Q: What is the target, and where is its site?

A: It is an ArsR family transcriptional regulator from Aureispira, possibly a single domain of it. The site is mostly helical, with adjoining loops. Every structure and binding outcome here is computed from a modelled interface, not measured.

Q: The target sequence is: MKEEIKIEKKTSLSPDQLEFAASILKAVAHPIRLSILQLLDNEDRLSVNEICQRINSEQSLTSHHLSNMKLKGILGNKREGQRVYYYLKLPALNNLLSCLDTCVNCF

The starting minibinder, of 89 residues, is: MSSIERKRMLILAGLYAFAENVFPDGEENEEDEEFLKRALSVLLNGTEEELDEMLNRFREMANSPDPEVRETGRKMMAFVERRDEKLSQ

Predicted starting complex, target first:
């Protein structure tokens, strides 16, 4: 149910929903991954090279995080020609990212 | 923003710092996983009293005699305090 992303409401979570929420928090609790999410929240999609340039990170390390986030269902990707583009797959993350964005920007 | 919503946002900030510190690349222990799930349940389903108790637990961790728990708790409270400050603006 979409309301579980608006976590300020009194929603009762099933054990499966709680496990998913924990999995998502663990997946995004990394500075590089949070930076990637913030970029993709503001952009429709970005290539690996564009992400690397924007976060000042090496391509191999960035690709590692992108692949992991895709395997966990947070991101999707699509090959177009010689480039692979990444995008946010789960709209339900927007409320969580907004809360986390404020916290990370404190640093 | 209601008081309960504010406290939920503070707890989420602390849990982000917790997860970043104890699960850096998906290595998990059962105790840390159980704490995270319990804290998320309180975040999403808890009464205002339970939210207050969880924030107090974060503060107790920051003052723990165990150096590893203390370090984790201090990182959590740093995120909580910065979030609280931003929400007051």
């Amino acid at each position: 149910m979409k309301e579980e992303i608006k976590i300020e409401k009194k929603t009762s979570l099933s054990p499966d929903q709680l496990e998913f929420a924990a999995s998502i928090l663990k997946a995004v609790a990394h500075p590089i991954r949070l930076s990637i999410l913030q970029l993709l929240d503001n952009e429709d999609r970005l290539s690996v090279n564009e992400i690397c340039q924007r976060i000042n990170s090496e391509q191999s390390l960035t690709s590692h995080h992108l692949s992991n986030m895709k395997l966990k269902g947070i991101l999707g990707n699509k090959r177009e020609g010689q480039r692979v583009y990444y995008y946010l797959k789960l709209p339900a993350l927007n409320n969580l990212l907004s809360c986390l964005d404020t916290c990370v920007n404190c640093f | 923003m209601s008081s309960i919503e504010r406290k939920r946002m503070l707890i989420l900030a602390g849990l982000y710092a917790f997860a970043e510190n104890v699960f850096p690349d998906g290595e998990e222990n059962e105790e840390d996983e159980e704490f995270l799930k319990r804290a998320l349940s309180v975040l999403l389903n808890g009464t205002e009293e339970e939210l207050d108790e969880m924030l107090n637990r974060f503060r107790e961790m920051a003052n723990s005699p165990d150096p590893e728990v203390r370090e984790t708790g201090r990182k959590m409270m740093a995120f909580v305090e910065r979030r609280d400050e931003k929400l007051s603006q």

What does E20W+N45L do to this binder?

A: The variant is predicted to bind better and becomes the parent sequence. The starting design has no reliable placement, but now W20 on binder helix 1 rests against target A29 and P31, and L45 on helix 2 meets target S12 and L13. Nonpolar side chains plausibly suit these largely nonpolar patches, though neither edit can be credited alone.

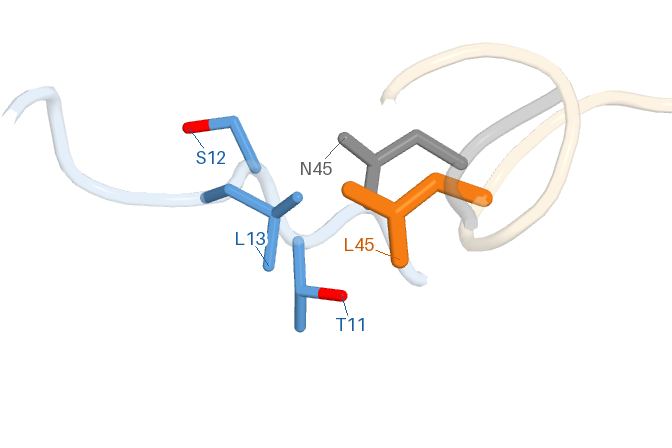
N45L beside target T11, S12 and L13, with the old side chain gray, the new one orange and target residues blue. Only one of the repeated predictions is pictured each time, with dashes for its possible hydrogen bonds; the text goes by what most predictions agree on, which may be fewer bonds.

Q: How does Y16A, on helix 1, fare?

A: It underperforms in silico, so the parent sequence stays. Binder Y16 lies against target A29, and with alanine the binding mode becomes uncertain. A methyl group may be too small to fill that space.

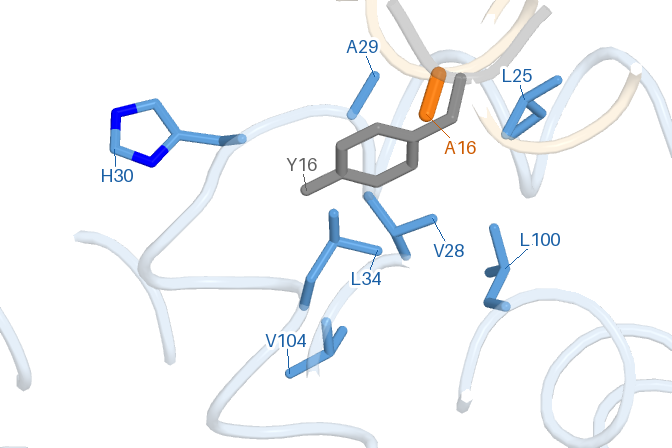
Y16A with target L25, V28, A29, H30 and L34.

Q: And F79L+R83E, on helix 4?

A: The prediction is about level, and the edits are not kept. Leucine at 79 touches target F107 as phenylalanine does. Binder R83 lies along target T102, C103 and C106, whereas glutamate finds no lasting partner, which suggests that the arginine is dispensable here.

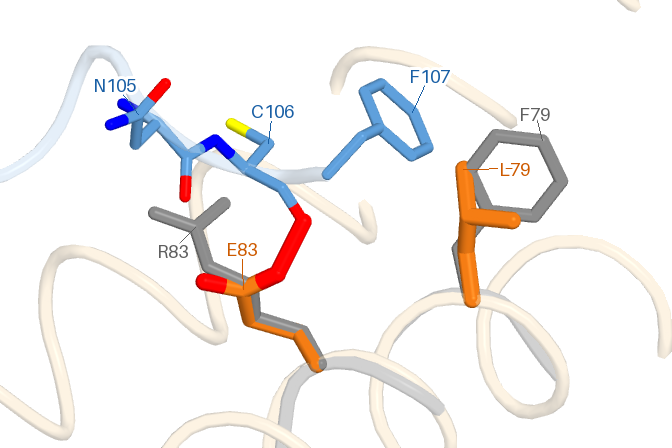
F79L+R83E near target N105, C106 and F107, with the old binder laid onto the new pose.

Q: What about L15R, on helix 1?

A: It comes out far behind in the prediction and is dropped. Binder L15 only grazes target L25, yet the arginine variant has no convincing placement. That light contact explains little, though a charge may be costly in nonpolar surroundings.

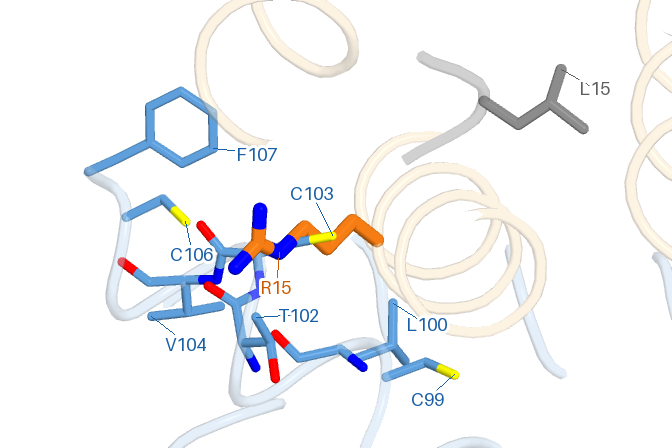
L15R laid onto the earlier design's pose, near target C99, L100, C103 and F107.

Q: What happens with E28I+R83H?

A: The pair is predicted to bind far worse, so it is set aside. In the parent sequence, loop residue E28 forms a salt bridge with target K26, and R83 meets target T102, C103 and C106. The variant cannot be placed reliably. Losing the charge pair is a plausible cause, but histidine may also contribute.

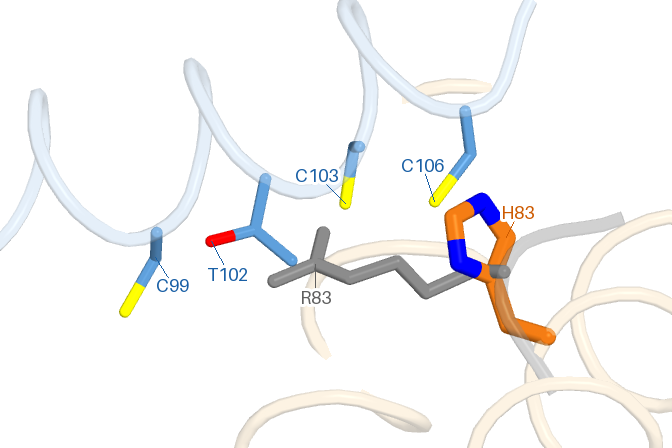
R83H with target C99, T102, C103 and C106.

Q: How does L12A, on helix 1, compare?

A: It roughly ties in silico, leaving the parent sequence unchanged. Binder L12 touches target C99 and L100, while alanine retains only C99. Leucine's extra reach seems to add little at this stage.

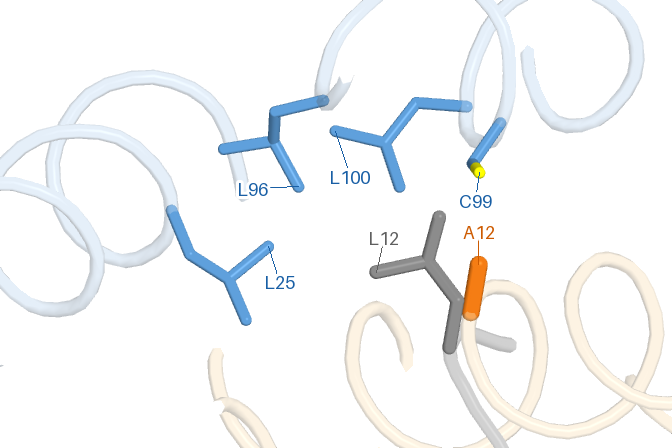
L12A with target L25, L96, C99 and L100.

Q: And A19V+L40V?

A: This variant is predicted to bind worse and is not kept. A19 on binder helix 1 brushes target L25 and A29, and L40 on helix 2 covers target A21 and A22. With both valines, the arrangement is unresolved. Valine could crowd position 19, fall short at 40 or weaken either helix.

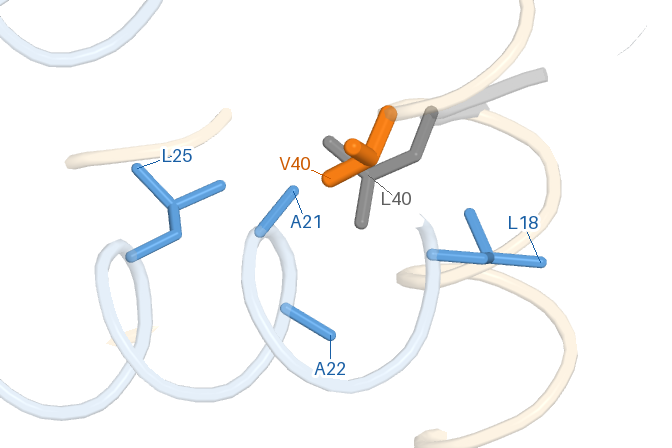
L40V with target L18, A21, A22 and L25.

Q: What does L12P+F23M do?

A: It is predicted to destabilize the complex severely and is discarded. In the parent sequence, L12 meets target C99 and L100, and F23 leans on target K26; the variant has no dependable pose. Since alanine is tolerated at 12, proline's disruption of helix 1 is a reasonable suspect, although F23M is not tested separately.

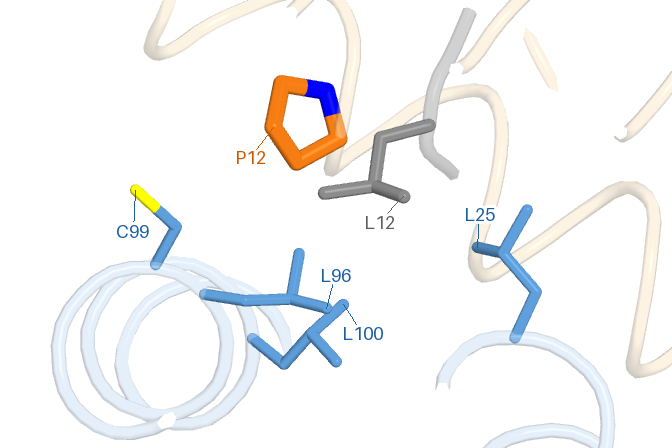
L12P with target L25, L96, C99 and L100.

Q: What about W20Y+F79L?

A: Predicted binding hardly changes, and the parent sequence stands. Binder Y20 keeps tryptophan's contacts with target A29 and P31 and adds H30, while L79 still meets target F107. An added contact need not bring a gain.

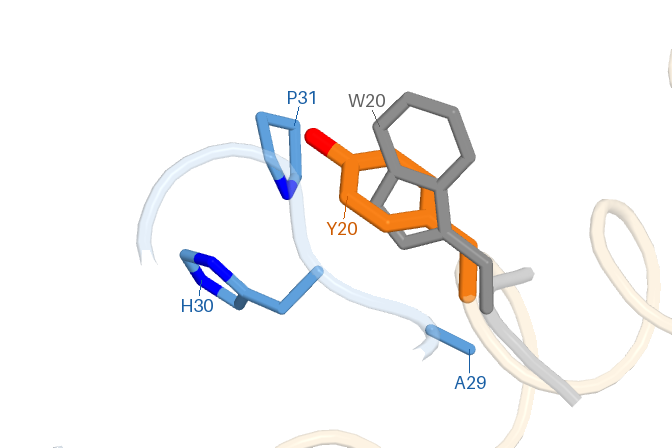
W20Y with target A29, H30 and P31.

Q: How does L12R fare?

A: It comes out behind in the prediction and is dropped. Leucine's fit against target C99 and L100 gives way to an uncertain placement. Because alanine is tolerated, the likely problem is a long, charged side chain in a nonpolar patch.

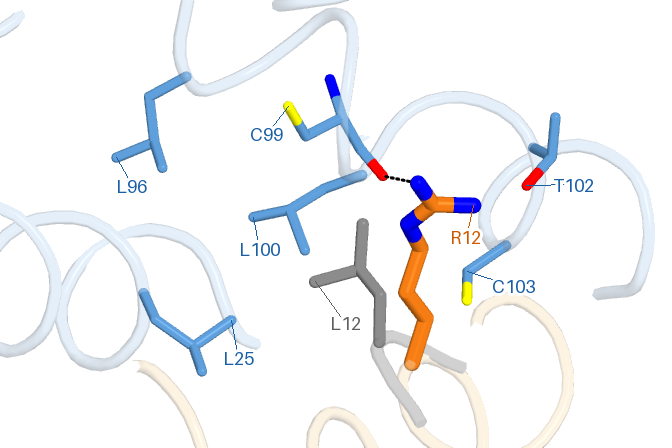
L12R with target L25, L96, C99, L100 and C103.

Q: And A13S, also on helix 1?

A: The computed result is about the same, and the edit is not carried forward. Alanine and serine both just skim target C103, so the added hydroxyl appears to have little to engage.

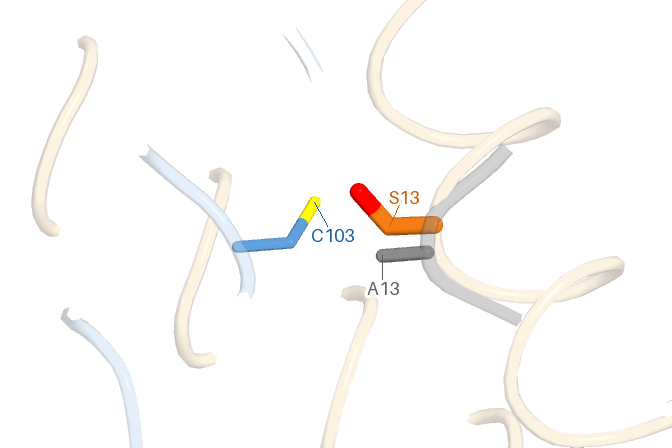
A13S beside target C103.

Q: What happens with Y16L?

A: It outperforms the parent sequence in silico and replaces it. Binder Y16 contacts target A29, whereas leucine reaches both L25 and A29. Binder L36, on helix 2, also gains contact with target L25. A compact hydrophobic side chain may let both helices settle around that leucine while filling space that alanine cannot.

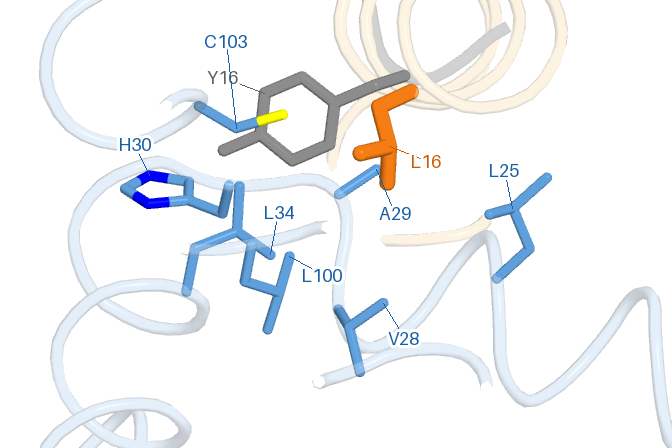
Y16L with target L25, V28, A29, L34 and L100.

Q: How does L16F+L36V compare with that?

A: It underperforms by a wide margin in silico, so both leucines stay. Binder L16 sits against target L25 and A29, and binder L36 against target A22, L25 and K26, but the variant has no clear binding mode. A rigid ring at 16 and a shorter branch at 36 could each disturb the fit around target L25.

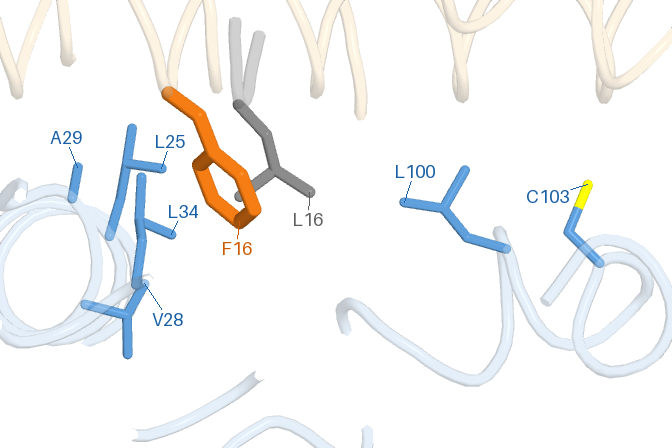
L16F with target L25, V28, A29, L34 and L100.

Q: What about W20M+R83M?

A: The pair is predicted to stabilize the complex and joins the parent sequence. Binder W20 by now contacts target A29, H30 and P31; methionine meets A29, H30, L34 and F107. At 83, a hydrogen bond to target T102 is exchanged for packing against C99.

Elsewhere, binder L16 gains target L100, binder K37 gains target A22 and binder F79 gains target C103, while binder L40 loses target L25. Flexible methionines may follow this nonpolar surface more closely, but their contributions cannot be separated.

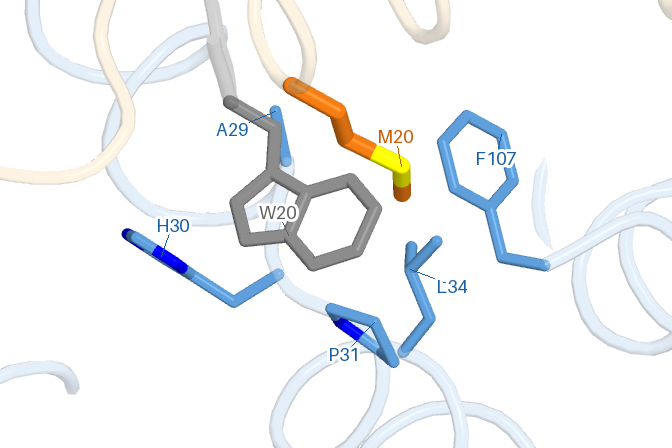
W20M with target A29, H30, P31, L34 and F107.

Q: And F79V?

A: It comes out far ahead in the prediction, giving a new parent sequence. Binder F79 touches target C103, C106 and F107, while valine keeps only F107. On binder helix 1, M9 gains target S98 and T102, L12 gains target N95, and L16 loses target L100. Removing the ring may let the binder seat itself differently. The earlier F79L variants show no such gain, so valine's particular shape or the surrounding edits may matter.

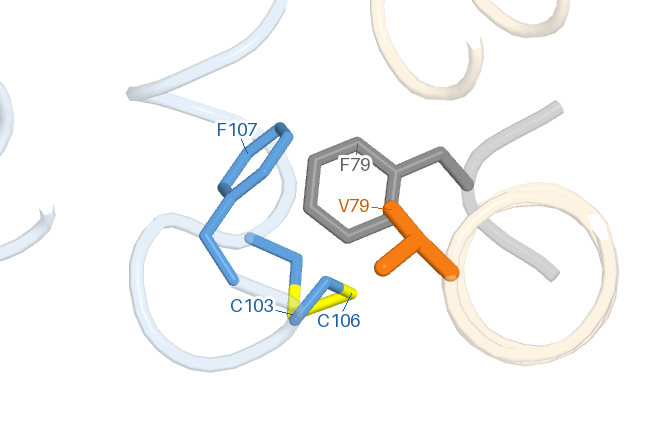
F79V with target C103, C106 and F107.

Q: What does M20F do?

A: It is predicted to bind far worse, and methionine stays. Phenylalanine retains target A29, H30, P31 and F107 but loses L34. Binder M9 also loses target S98 and T102, and binder L12 loses target N95. Tryptophan and tyrosine are accommodated in an earlier parent sequence, so the inference is that this particular arrangement depends on methionine's flexible reach.

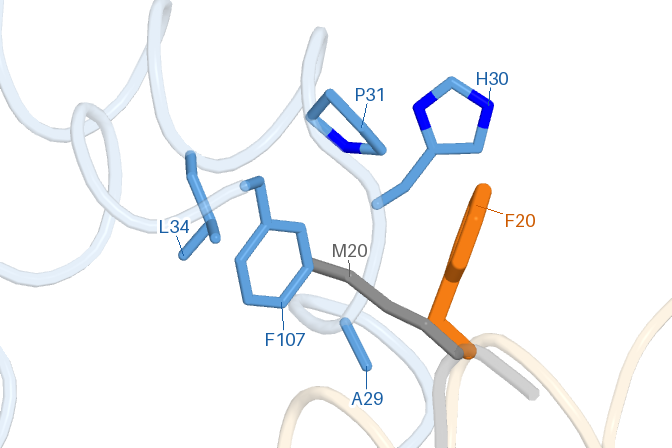
M20F with target A29, H30, P31, L34 and F107.

Q: Which design is best overall?

A: The one carrying Y16L+E20M+N45L+F79V+R83M. It is predicted to bind far better than the start, with a confidently modelled interface.

Its sequence is: MSSIERKRMLILAGLLAFAMNVFPDGEENEEDEEFLKRALSVLLLGTEEELDEMLNRFREMANSPDPEVRETGRKMMAVVERMDEKLSQ

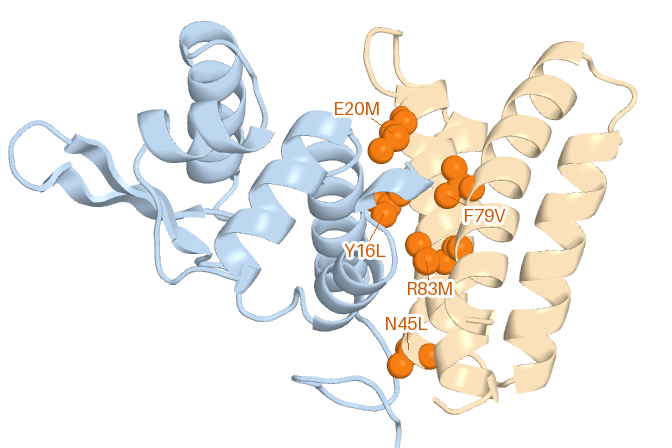
The whole final complex, with the target pale blue, the binder pale orange and side chains that differ from the start as orange spheres.

Q: So what does this target want from a binder?

A: The predictions favor a broad, mainly aliphatic face. On binder helix 1, that means leucine at 16 against target L25, A29 and F107, and flexible methionine at 20 reaching target L34 and F107. On helix 4, they favor a small valine at 79 beside target F107, with methionine at 83 along target T102, C103, C106 and F107.

On binder helix 2, L36 and L40 cover the region around target A22, while L44 and L45 meet target L13. Charged residues complete the modelled interface: binder E28 and E33 pair with target K26, and binder K37 with target E19. Support for the choices at 28, 36, 40, 45 and 83 comes only from paired edits and modelled contacts.

The predictions disfavor arginine at 12 or 15, alanine at 16 and, in the final setting, phenylalanine at 20 or 79. More tentatively, they argue against proline in helix 1, shortening binder L36 or L40, and removing the charge at 28. Side-chain fit appears to matter more than bulk.